# Shaping a nanobody interface against a PemK-like protein

The target was a PemK-like protein from Oscillospiraceae: MKIWEIWFAKFPFEEDPSIEKERPVIILNVDPLEVLSVKVTSHKIRNEDEYDIAIEHWQEAGLRKPSVARISKAMFLDNNKFEYKIGTLHDDDKVSIFTKYKEYIERNN

The starting binder was a nanobody: QVQLQESGGGLVQAGGSLRLSCAASERITSFISVGWFRQAPGREREFLAQIYWILGRTYYAESVKDRTTISRDNAKNTVYLEMNNLNADDTGIYFCAAAVPSSSSPDGRFAYWGQGTQVTVSS

The site combined hydrophobic target residues on strands (Trp4, Leu36, Phe76) and helical surface (Phe98, Tyr101, Ile105) with a polar patch (Asn29, Asp31, Glu34). Numbering is sequential along each chain and follows no antibody scheme. Every edit was in the binder, whose recognition loops are called CDR1, CDR2 and CDR3.

All structures, and all gains, losses and neutral effects, were computed rather than measured. Each mutant was built on and compared with the current lead, the best design up to that point.

## CDR1 and the helical surface

The first mutant combined p.Ser30Ile and p.Trp53Tyr. Binder Ser30 had grazed target Phe98 and Lys102, while Trp53 lay against target Ile105. The pair was predicted to strongly disfavor binding. No reliable complex emerged, so crowding at position 30 could not be distinguished from loss of the broad tryptophan ring.

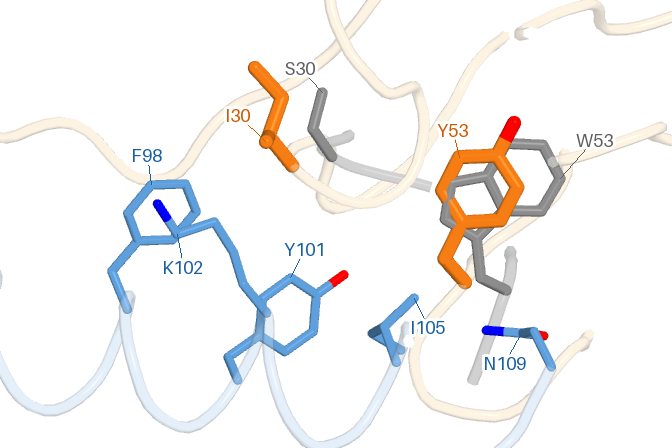
The edits p.Trp53Tyr and p.Ser30Ile, with old side chains gray and new ones orange, near target Phe98, Lys102 and Ile105 in blue. Dashes in these pictures mark polar contacts in a single prediction; a bond that most other predictions lack is treated as absent in the text.

Next came p.Arg27Ile, p.Thr29Gln and p.Leu55Thr. In the binder, Arg27 had formed a salt bridge with target Glu106, Thr29 had touched target Ile105, and Leu55 had covered target Met75 and Phe76. The combination was a large affinity-reducing change in the model. Its placement was uncertain, but isoleucine cannot form a salt bridge, which may have contributed.

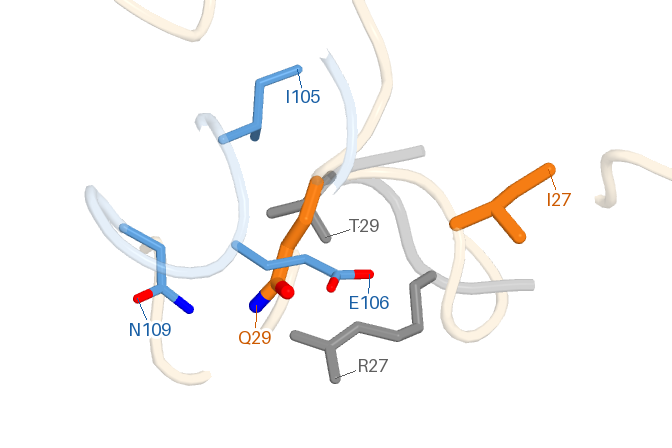
The edits p.Thr29Gln and p.Arg27Ile near target Ile105, Glu106 and Asn109.

## CDR2, the acidic patch and its hydrophobic neighbors

The edits p.Arg57Lys and p.Tyr59Ile changed the partners of target Glu34. The arginine had paired with its charge while resting on target Phe76, and the tyrosine had hydrogen-bonded to it. Relative to the current lead, the mutant was predicted to favor complex formation, and both edits were carried forward.

Binder Lys57 kept the arginine's contacts, whereas Ile59 settled against target Asp31. Elsewhere, binder Gln50 gained a hydrogen bond to target Asp31, and binder Arg109 reached target Val30. Smaller side chains perhaps allowed a closer approach while preserving the charge pair, although neither edit was tested alone.

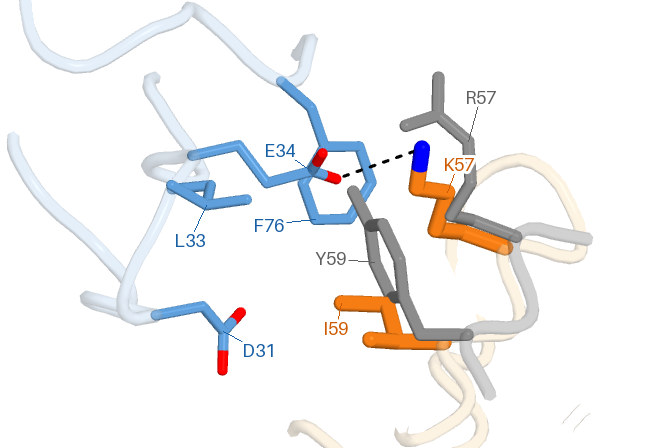
The edits p.Tyr59Ile and p.Arg57Lys near target Asp31, Glu34 and Phe76.

The following mutant carried p.Ile32Leu, p.Ile54Glu and p.Asp107Gln. Binder Ile32 had touched target Asn29 and Phe98, and binder Asp107 had no lasting partner. Binder Ile54 had nestled among target Leu36, Ala74, Phe76, Tyr101, Tyr104 and Ile105. With these edits, the expected grip was far looser. No bound arrangement was convincing, plausibly because burying glutamate among hydrophobic groups strips water from a charge without compensation.

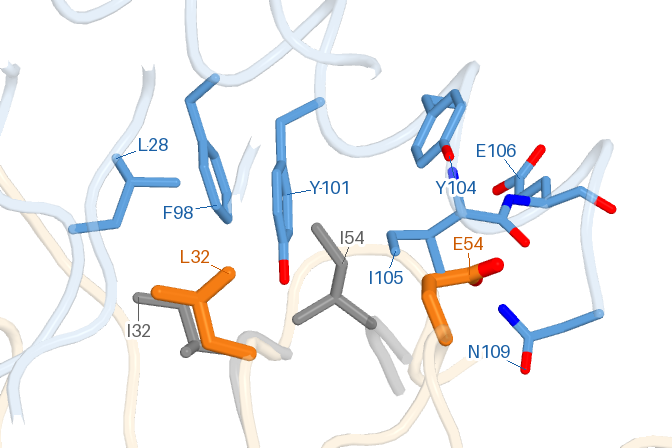
The edits p.Ile54Glu and p.Ile32Leu, overlaid on the earlier pose, near target Phe98, Tyr101 and Ile105.

Another mutant joined p.Tyr52Asp, p.Ile59Leu and p.Arg109Met. Binder Tyr52 had hydrogen-bonded to target Asn29 and Asp31 and leaned on target Leu36 and Phe76. The isoleucine had touched target Asp31, while the arginine formed a salt bridge there and bonded to the target Val30 backbone. Prediction placed the mutant far below the current lead, with no dependable structure. Adding an acid and removing a base near target Asp31 probably caused repulsion.

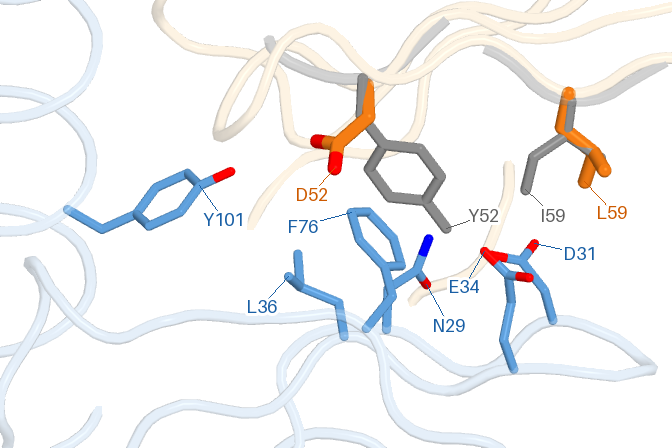
The edits p.Tyr52Asp and p.Ile59Leu, overlaid on the earlier pose, near target Asn29, Asp31 and Glu34.

The edits p.Ile54Leu and p.Leu55Gly replaced the isoleucine in the hydrophobic cluster and the leucine on target Phe76. Their computed influence on binding was roughly neutral, and the current lead stayed. Binder Leu54 retained only target Ala74, Phe76 and Ile105, and binder Arg109 no longer packed against target Val30. However, the backbone of binder Gly55 hydrogen-bonded to target Asn109, possibly offsetting the lost packing.

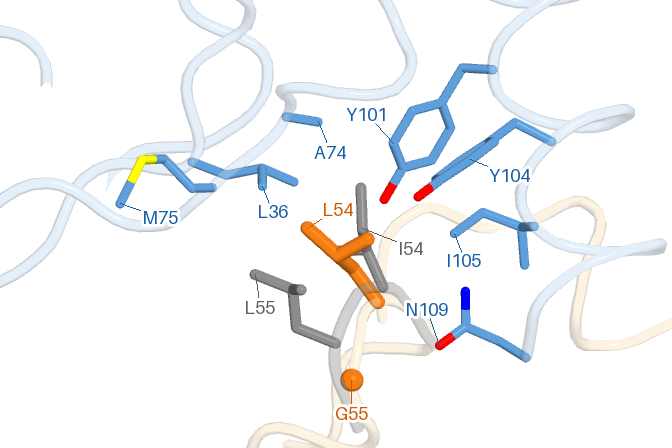
The edits p.Ile54Leu and p.Leu55Gly near target Leu36, Ala74, Ile105 and Asn109.

## The loops around target Phe98

Next were p.Thr29Ser, p.Ile32Leu and p.Pro106Thr. The threonine had met target Ile105, the isoleucine had met target Asn29 and Phe98, and the proline had only brushed target Lys2. In the model, the edits seemed to strongly disfavor complex formation. No trustworthy contacts remained to explain why.

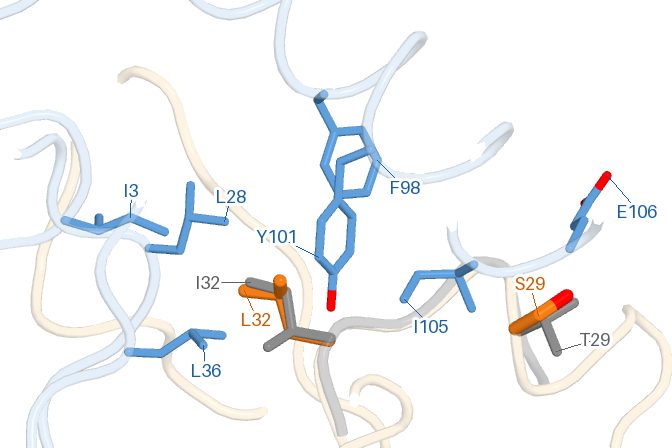
The edits p.Ile32Leu and p.Thr29Ser near target Phe98, Tyr101 and Ile105.

The pair p.Ser30Asp and p.Pro101Ser altered a serine at the fringe of target Phe98 and Lys102 and a proline lying against target Trp4 and Phe98. The resulting binder was expected to hold much more loosely, and it could not be placed reliably. A small polar residue at position 101 may have been a poor partner for those aromatic rings.

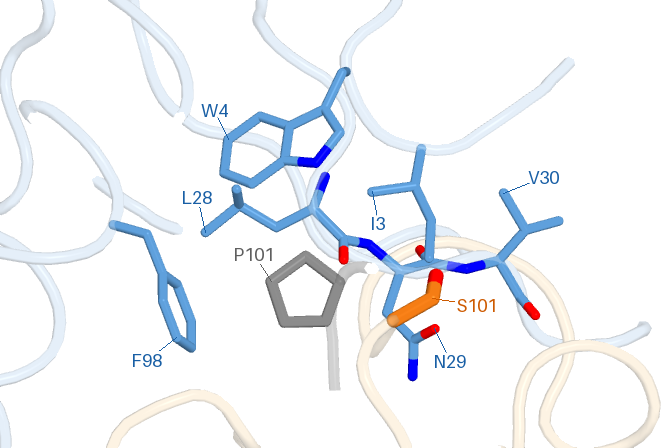
The edit p.Pro101Ser, overlaid on the earlier pose, near target Trp4, Leu28 and Phe98.

In the mutant bearing p.Ser33Gly and p.Asp107Asn, the old serine had skimmed target Asn29 and the old aspartate had lacked a steady contact. The calculation ranked it far below the current lead and found no settled complex. Direct contacts did not explain this, though a change in loop shape might.

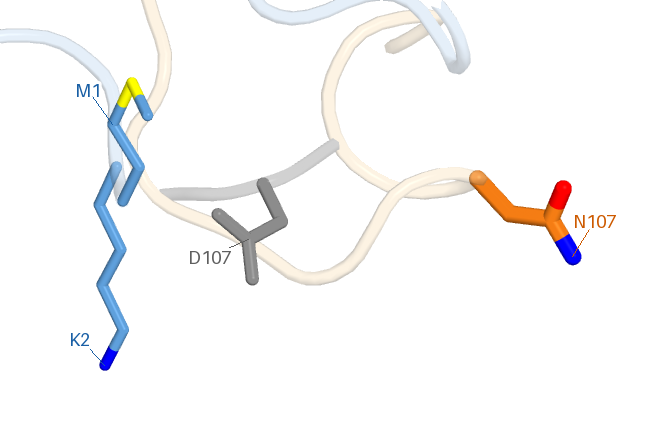
The edit p.Asp107Asn, overlaid on the earlier pose, near target Met1 and Lys2.

The edits p.Thr29Ser and p.Ile32Leu then returned with p.Ile59Tyr. The old CDR1 residues had touched target Ile105, Asn29 and Phe98, and binder Ile59 had touched target Asp31. Predicted binding fell far short of the current lead's, without a credible structure. The recurring CDR1 pair was a suspect, but neither member had been isolated.

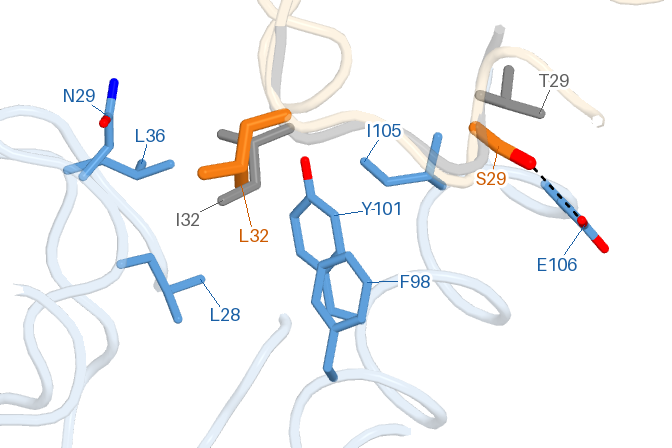
The edits p.Ile32Leu and p.Thr29Ser near target Asn29, Phe98 and Ile105.

A further mutant combined p.Ser30Phe, p.Ser33Gly and p.Arg109Asp. The serines had made glancing contacts, whereas the arginine had engaged target Asn29, Val30 and Asp31. These edits were computed to heavily disfavor binding. The geometry was unresolved, but reversing a charge beside target Asp31 could have turned attraction into repulsion.

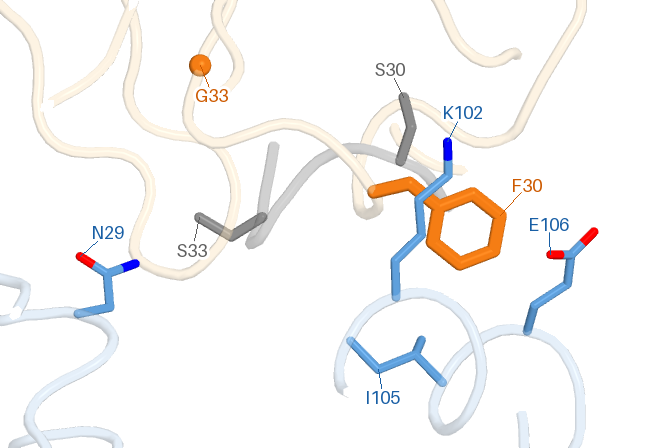
The edits p.Ser30Phe and p.Ser33Gly near target Asn29, Lys102 and Ile105.

Then came p.Ile32Leu, p.Pro101Leu and p.Ser103Pro. The isoleucine had rested on target Asn29 and Phe98, the proline on target Trp4 and Phe98, and the serine had no regular partner. The combination was a predicted affinity-enhancing change and became the current lead.

Binder Leu101 kept the proline's partners and added target Leu28 and Tyr101. Binder Pro103 lay against target Lys94, Val95 and Phe98, and the backbone of binder Ser102 hydrogen-bonded to target Trp4. Binder Leu32 kept only target Asn29, binder Thr29 left target Ile105, and binder Gln50 and Arg109 lost their hydrogen bonds to target Asp31 and Val30. Broader nonpolar packing by CDR3, perhaps stiffened by the new proline, likely outweighed these losses. Leucine at position 32 was evidently tolerable in this setting.

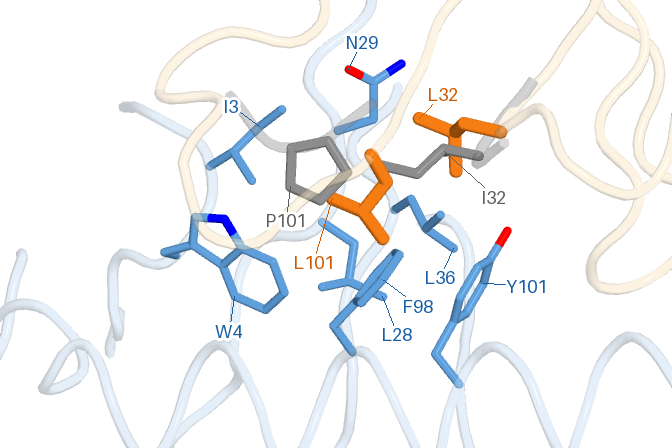
The edits p.Pro101Leu and p.Ile32Leu near target Trp4, Leu28, Phe98 and Tyr101.

## The aromatic residues of CDR2 and their surroundings

The next mutant held p.Thr29Ser, p.Trp53Leu and p.Lys57Arg. Binder Thr29 now touched target Asn109, to which the backbone of binder Trp53 also bonded while its ring covered target Ile105. The lysine had engaged target Glu34 and Phe76. Relative to the current lead, modelled complex formation was greatly disfavored. No clear arrangement emerged, although smaller side chains at positions 29 and 53 might have covered the helical surface less well.

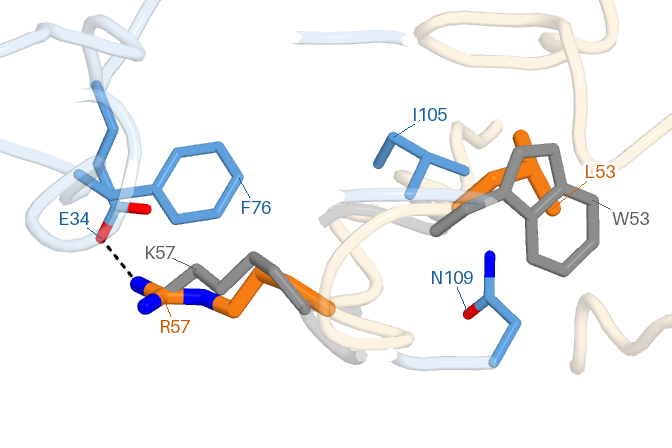
The edits p.Lys57Arg and p.Trp53Leu near target Glu34, Phe76 and Ile105.

The edits p.Tyr52Leu and p.Ile59Tyr replaced the tyrosine spanning target Asn29, Asp31, Leu36 and Phe76 and the isoleucine beside target Asp31. Once they were made, the predicted grip was much weaker and the binder's position uncertain. Leucine lacks tyrosine's hydroxyl, so lost hydrogen bonding was one likely cost.

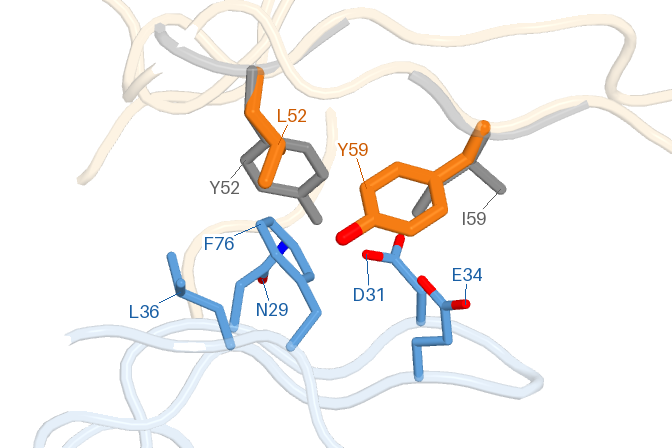
The edits p.Tyr52Leu and p.Ile59Tyr, overlaid on the earlier pose, near target Asn29, Asp31 and Phe76.

Another mutant paired p.Trp53Phe with the reversions p.Lys57Arg and p.Ile59Tyr. The tryptophan had contacted target Ile105 and Asn109, the lysine target Glu34 and Phe76, and the isoleucine target Asp31. Computation put it far below the current lead.

Here the complex could be interpreted. Binder Arg57 kept the salt bridge, and binder Tyr59 regained its hydrogen bond to target Glu34. Binder Phe53 kept the backbone bond but lost target Ile105, while binder Tyr52 and Ile54 lost target Leu36 and Phe76, respectively. The restored polar contact apparently could not repay the poorer hydrophobic packing.

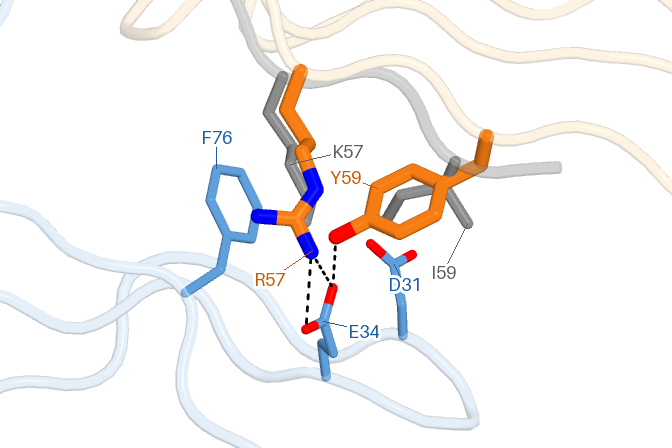
The edits p.Lys57Arg and p.Ile59Tyr near target Asp31, Glu34 and Phe76.

The edits p.Tyr52Leu, p.Leu55Val and p.Pro103Leu followed. The tyrosine had bonded to target Asn29 and Asp31, the leucine had touched target Phe76, and the proline had covered target Lys94, Val95 and Phe98. Together the edits were predicted to sharply disfavor binding. No reliable complex was found, possibly because CDR2 and CDR3 were disturbed at once.

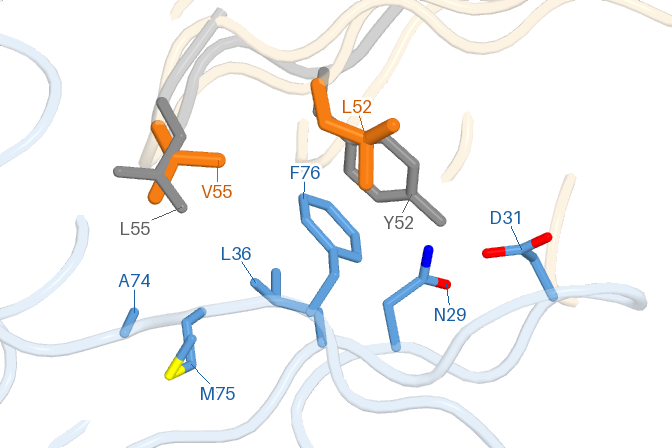
The edits p.Tyr52Leu and p.Leu55Val near target Asn29, Asp31 and Phe76.

A mutant with p.Leu32Ala, p.Tyr52Ile and p.Ile54Asp changed the leucine touching target Asn29, the hydrogen-bonding tyrosine and the isoleucine in the hydrophobic cluster. It was modelled as a large affinity-reducing change, with no convincing bound state. As with glutamate earlier, an acid at position 54 was a plausible cause, compounded by loss of the tyrosine.

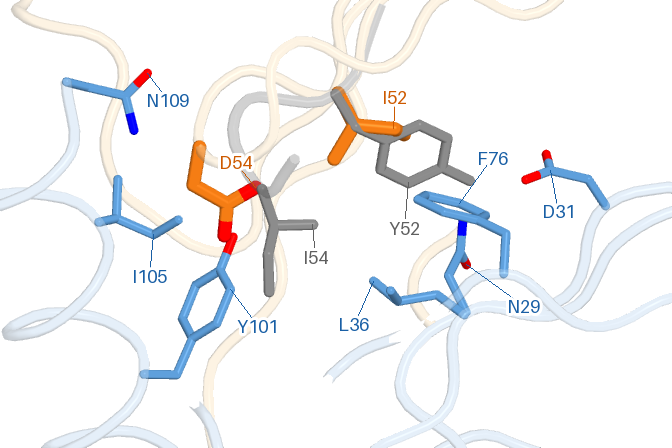
The edits p.Ile54Asp and p.Tyr52Ile, overlaid on the earlier pose, near target Asp31, Leu36, Phe76 and Tyr101.

## The whole interface

The best design carried p.Ile32Leu, p.Arg57Lys, p.Tyr59Ile, p.Pro101Leu and p.Ser103Pro. Its predicted binding was far better than that of the starting nanobody, and its interface was modelled with moderate confidence.

Its sequence was: QVQLQESGGGLVQAGGSLRLSCAASERITSFLSVGWFRQAPGREREFLAQIYWILGKTIYAESVKDRTTISRDNAKNTVYLEMNNLNADDTGIYFCAAAVLSPSSPDGRFAYWGQGTQVTVSS

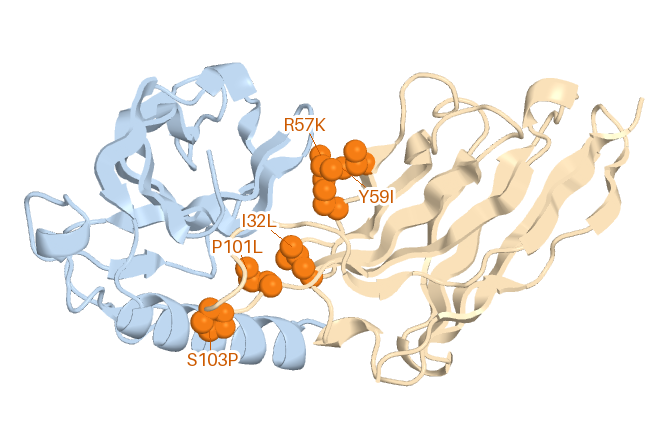
The final complex, with the target pale blue, the binder pale orange and side chains that differ from the start as orange spheres.

The predictions favored a binder anchored by CDR2: Tyr52 to bridge polar and nonpolar surface, Trp53 to cover target Ile105, and an aliphatic residue at position 54 to fill the hydrophobic cluster. At the acidic patch, they preferred binder Lys57 and Ile59 together. In CDR3, they favored nonpolar Leu101 and Pro103 around target Phe98, accompanied by Leu32 in CDR1. Binder position 55 accepted glycine alongside Leu54.

The predictions disfavored mutants that placed acids at binder positions 52, 54 or 109, replaced binder Tyr52 or Trp53, or altered binder Thr29, Ser30 or Ser33. Because every mutant carried several edits, these preferences applied most securely to the combinations tested.